# Side-chain replacements in a nanobody against proteasome chaperone 4

The target was proteasome chaperone 4 from Nakaseomyces.

Target sequence: MSQIVVDGLLVRVDCDVEDGVKSPISLNLCLSGDEELKSSRLECYYYTIMGRKDDVLGIPLRDTSSDWIRDLARLCATMITKKYNKPCYVTISTVGENNFQASTIPLLAAVKEHVATLVN

Starting nanobody, numbered sequentially: QVQLQESGGGLVQAGGSLRLSCAASGGTFDIAYMAWFRQAPGKAREFAAGIFVRSGHTDYEDSVKGRFTISRDNAKNTMYLQMNSLKPEDTAVYYCAADTEEGLYDTDFGSEYAYWGKGTQVTVSS

All structures and effects on binding were computed rather than measured.

## The CDR2 and CDR3 loops

The first step was R54Y+Y105I. In the binder's CDR2, R54 lay near the like-charged target R74; in CDR3, Y105 rested on target T78 and M79, its backbone hydrogen-bonding to target K112. Predicted binding was essentially unchanged, so the starting design remained the parent. Y54 made no lasting contact, the isoleucine kept the packing without the hydrogen bond, and binder D108 reached target K112. An aromatic ring at binder position 105 seemed dispensable.

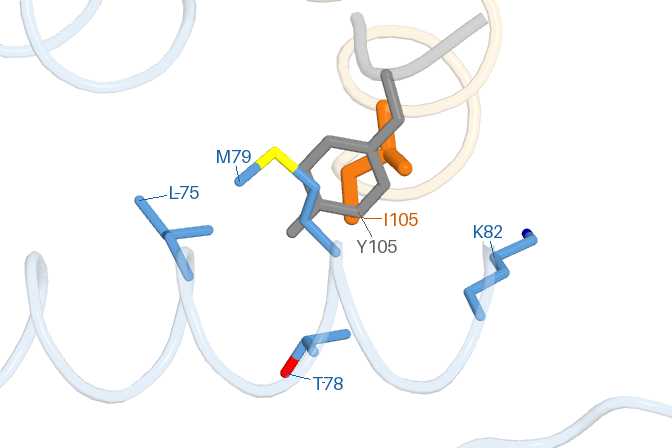
Y105I near target T78 and M79, with the old side chain gray, the new one orange and target residues blue. Only one of the repeated predictions is pictured each time, with dashes for its possible hydrogen bonds; some don't hold up in repeat predictions, and the text doesn't count them.

Next, D59F+Y105F paired that position with D59, which touched target S103 and I105 and hydrogen-bonded to the backbone of target T104. The variant was predicted to bind far worse and could not be placed reliably. Since position 105 had tolerated isoleucine, losing the aspartate's hydrogen bond was the likelier cause.

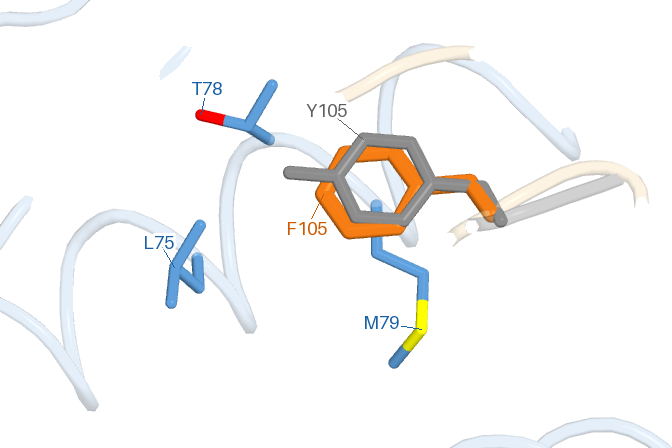
Y105F beside target L75, T78 and M79.

In D108R+F109S, binder D108 had no steady partner, while F109 lay against target I105, L108 and A109. The modelled interaction became much weaker, with no dependable pose. Serine probably could not cover that hydrophobic patch, though the charge reversal may also have mattered.

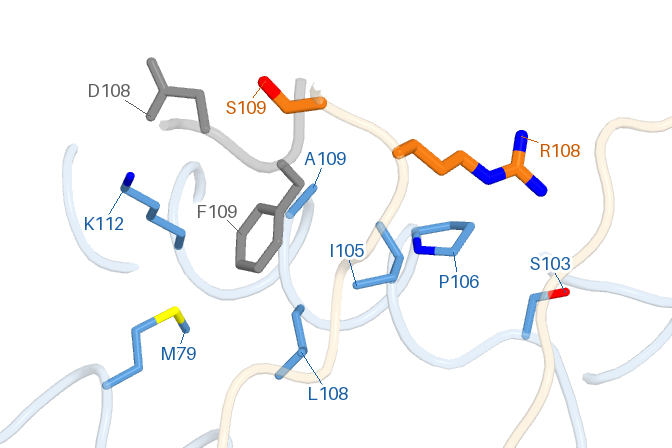
D108R+F109S overlaid on the parent's pose, near target I105, L108, A109 and K112.

R54N+H57Y removed the charge near target R74 and replaced H57, which touched target D67 and W68 and bonded to the latter's backbone. Predicted binding was reduced. N54 had no steady contact, while Y57 kept the histidine's contacts and added target Q101, leaving the decline unexplained.

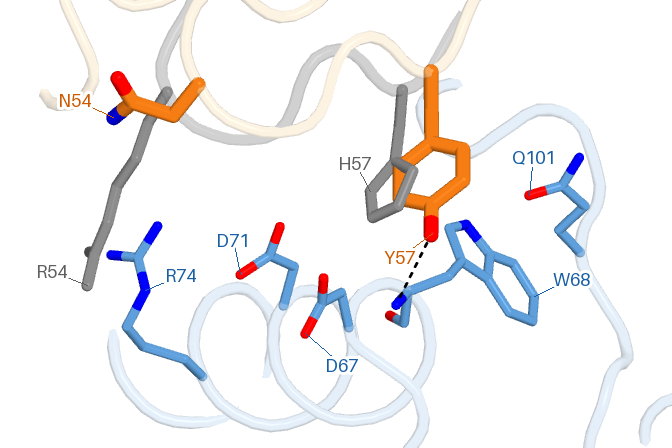
R54N+H57Y with target D67, W68, R74 and Q101.

D59H+F109S changed two residues that met target I105, one also bonded to target T104. The pair was predicted to destabilize the complex greatly, and no reliable arrangement emerged. Losing either the aspartate's bond or the phenylalanine's packing could have been responsible.

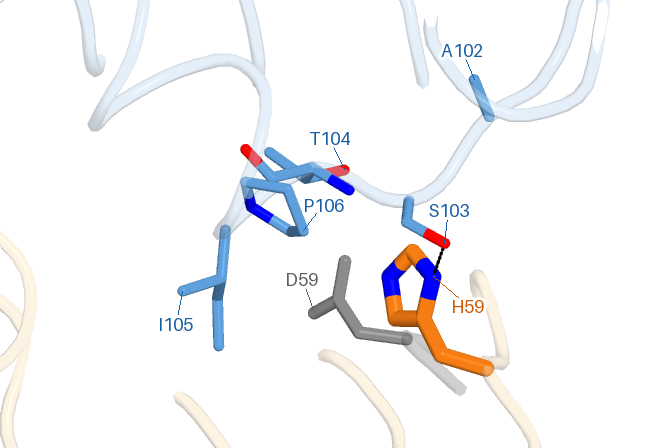
D59H beside target S103, T104 and I105.

Y105D+F109Y altered the residue resting on target T78 and M79 and added a hydroxyl to the ring on target I105, L108 and A109. Predicted binding fell sharply, and the binder's placement became uncertain. Burying polar groups against hydrophobic surfaces is costly, which may have applied at either site.

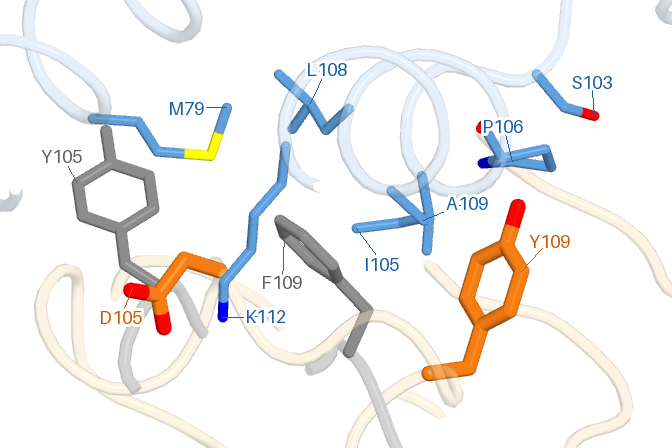
Y105D+F109Y overlaid on the parent's pose, near target M79, I105, L108 and A109.

H57Y+F109L replaced the histidine on target D67 and W68 and the phenylalanine on the hydrophobic patch. This variant was predicted to bind worse. Y57 hydrogen-bonded to target D7 and the backbones of target A102 and S103, but L109 reached only target I105. The new bonds apparently did not make up for the lost packing.

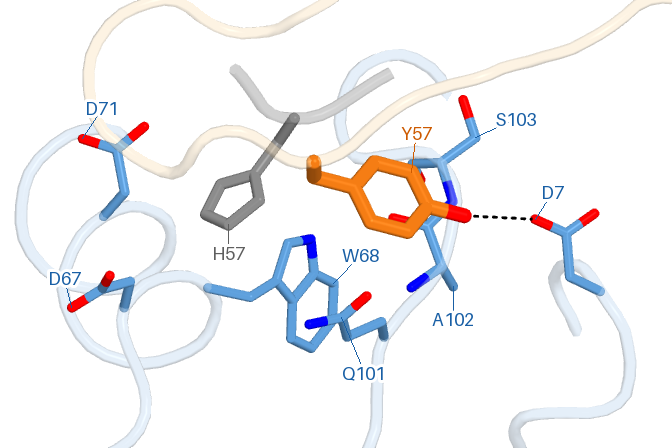
H57Y among target D7, W68, Q101, A102 and S103.

T58S+D59N changed T58, which had no steady contact, and neutralized the aspartate bonded to target T104. The modelled interaction weakened. S58 remained unengaged, and N59 touched only target S103, without the hydrogen bond. Asparagine is similar in size to aspartate, so the carboxylate itself seemed important.

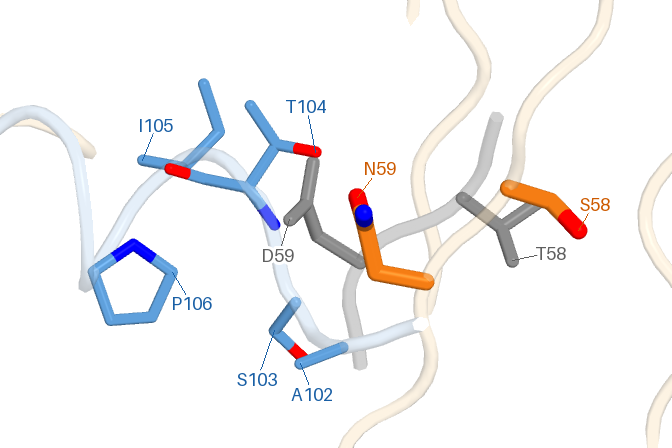
T58S+D59N near target S103, T104 and I105.

## Along the target helix from D71 to K82

The next step was S55E+E102D. S55 hydrogen-bonded to target D71, and E102 both lay against target K82 and formed a salt bridge with it. Predicted binding improved, and the variant became the parent. E55 still touched target D71 and reached a salt bridge with target R74, while D102 kept its own bridge. Binder F52 also gained target L108. The added charge pair plausibly helped, although neither replacement was tested alone.

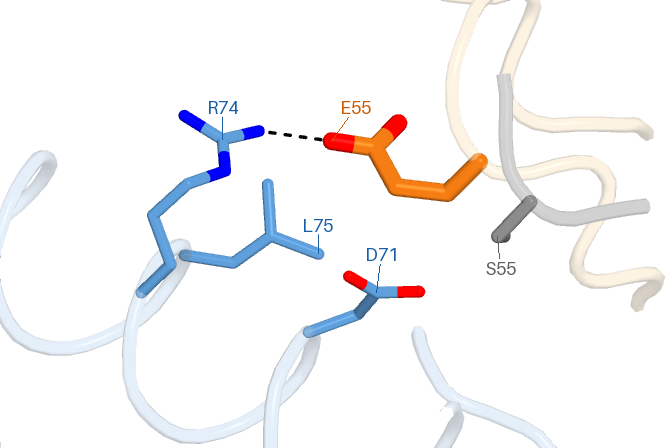
S55E with target D71, R74 and L75.

Y33F+F52Q changed Y33 in CDR1, which touched target I105, and F52, which nestled among target L75, T104, I105 and L108. Predicted binding was greatly reduced. F33 kept its contact, but Q52 held only target T104, through packing and a hydrogen bond, and CDR3's contacts shifted. Lost hydrophobic bulk at position 52 was the likeliest reason.

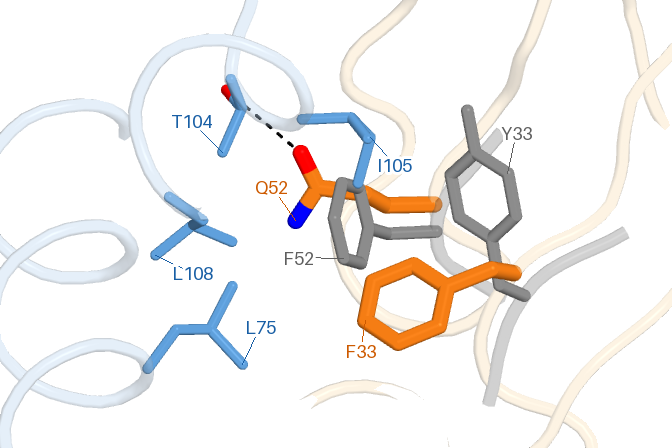
Y33F+F52Q near target L75, T104, I105 and L108.

E101Q+D106H involved light contacts: in this parent, E101 grazed target R74, L75 and T78, and D106 grazed target K112. The modelled interaction grew weaker. Q101 brushed only target T78, and H106 still skimmed target K112. Both acids may have offered longer-range attraction to those basic residues.

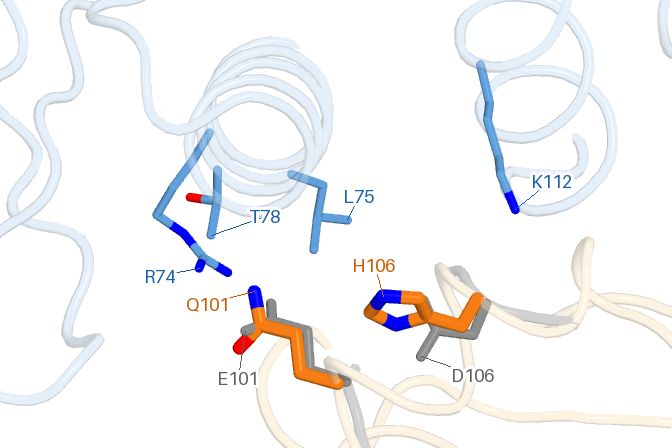
E101Q+D106H with target R74, L75, T78 and K112.

Y105E+D106W replaced the tyrosine touching target M79 and bonded to target K112, along with the aspartate near that lysine. The pair was predicted to destabilize the complex. E105 lost steady contact, W106 settled on target I105 and L108, and binder F109 lost a contact with target M79. The loop appeared to rearrange, perhaps to keep the glutamate off a nonpolar surface.

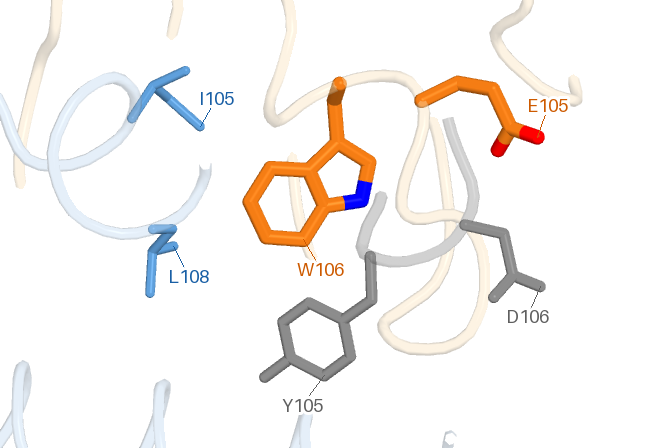
Y105E+D106W near target I105 and L108, with the parent overlaid on the new pose.

F52W+Y105L enlarged the ring between target L75 and L108 and put leucine in place of the tyrosine on target M79. The variant was predicted to bind better and became the parent. W52 lay against both target leucines and hydrogen-bonded to target T104. Binder L105 covered target T78 and M79, keeping the backbone bond to target K112. Tryptophan may have combined glutamine's hydrogen bond with phenylalanine's bulk, though the leucine could share the credit.

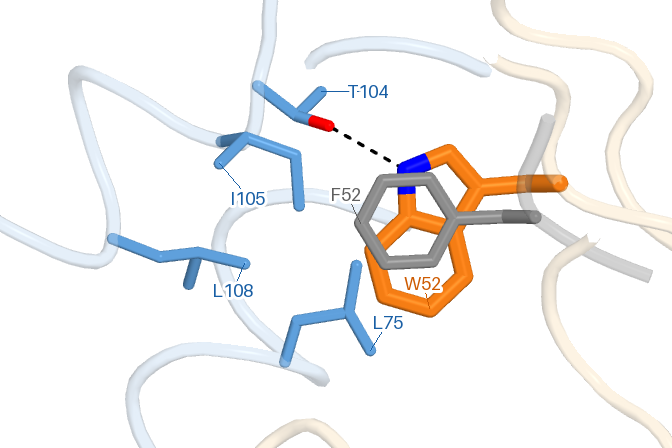
F52W among target L75, T104, I105 and L108.

## Around target I105 and K82

Y33H+D59P changed two residues touching target I105; D59 now bonded to the backbones of both target T104 and I105. Predicted binding dropped steeply, leaving no trustworthy pose. Proline lacks the carboxylate and constrains the backbone, a plausible cause, although the histidine's effect could not be separated.

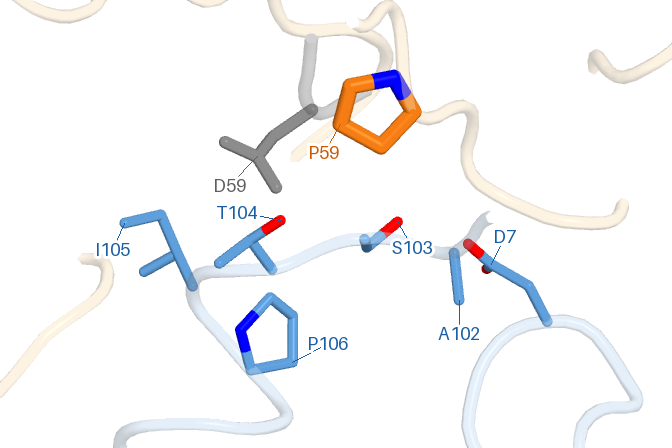
D59P beside target S103, T104 and I105.

D102L+G110Y replaced the aspartate salt-bridged to target K82 and a glycine with no lasting contact. The modelled interaction strengthened, and both replacements were carried forward. L102 lay against target K82, Y110 reached target I105, and binder E101 regained target L75. Lysine has a long hydrocarbon stem, and the added packing apparently outweighed the lost salt bridge.

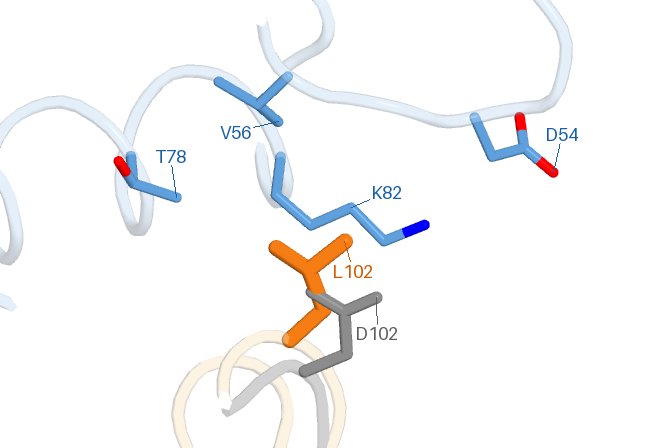
D102L with target D54, V56, T78 and K82.

L102G+Y110L revisited those positions, now resting on target K82 and I105. Predicted binding was reduced. Each new residue only grazed its partner, suggesting that at least one site needed the longer reach.

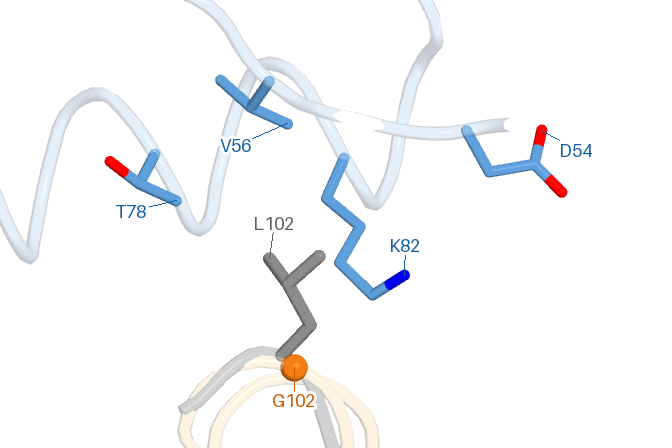
L102G with target D54, V56, T78 and K82.

## Near target D71, R74 and M79

Y33K+E55N changed the tyrosine on target I105 and the glutamate bridged to target R74, close to the like-charged target D71. The variant was predicted to bind far worse, and its position could not be established. Placing a charge against isoleucine or losing the bridge could each have contributed.

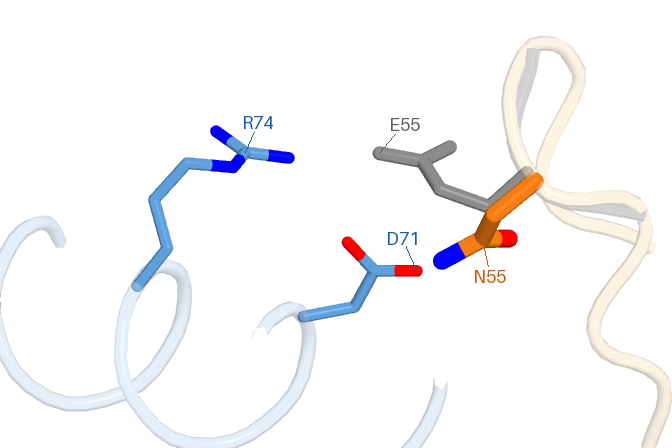
E55N overlaid on the parent's pose, beside target D71 and R74.

E55W+L105N replaced the same bridging glutamate and the leucine on target T78 and M79. The modelled interaction was much weaker, with no credible pose. A bulky ring among charges and an amide against methionine both seemed poor matches.

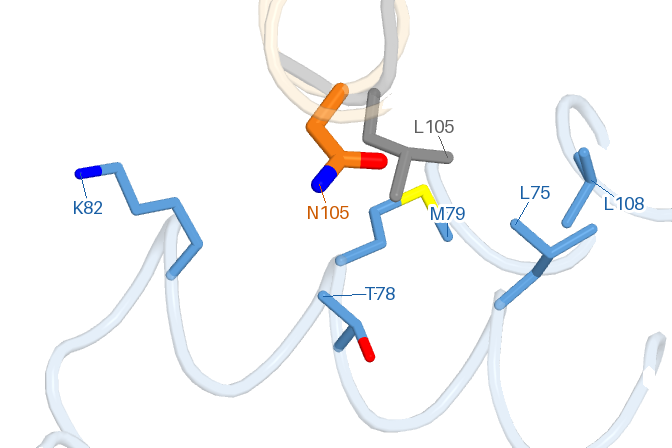
L105N near target L75, T78, M79 and K82.

## The whole interface

The best design carried F52W+S55E+E102L+Y105L+G110Y and was predicted to bind far better than the start, with a confidently modelled interface.

Final sequence: QVQLQESGGGLVQAGGSLRLSCAASGGTFDIAYMAWFRQAPGKAREFAAGIWVREGHTDYEDSVKGRFTISRDNAKNTMYLQMNSLKPEDTAVYYCAADTELGLLDTDFYSEYAYWGKGTQVTVSS

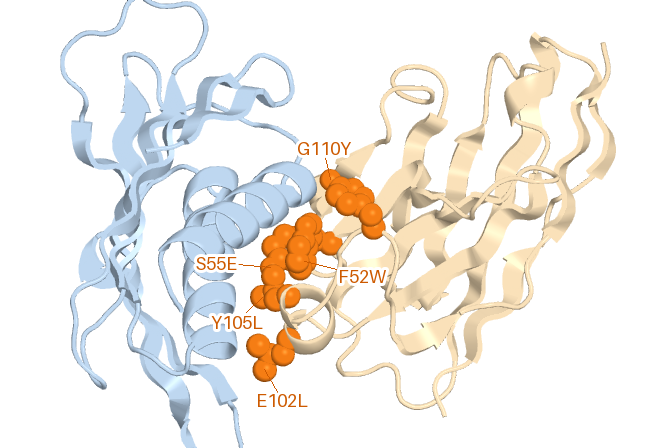
The final complex, with the target pale blue, the binder pale orange and side chains that differ from the start as orange spheres.

The predictions favored broad hydrophobic coverage of target L75, M79, I105, L108 and A109. On the binder, that meant tryptophan at 52, which also bonded to target T104, phenylalanine at 109, a nonpolar residue such as leucine at 105, and aromatic rings at 33 and 110. Leucine at 102 could meet target K82 without a salt bridge.

Around that core, they favored specific polar partners: binder D59 on the backbones of target T104 and I105, binder E55 and E101 paired with target R74, and binder H57 beside target W68 and D71. Binder K65 bridged to target D7 but was never varied.

Variants were predicted to bind worse when they replaced binder D59, F109 or H57, put an acid or amide at 105, or gave up the ring at 52. Because replacements always came in pairs, these preferences remained inferences, firmest where several steps agreed.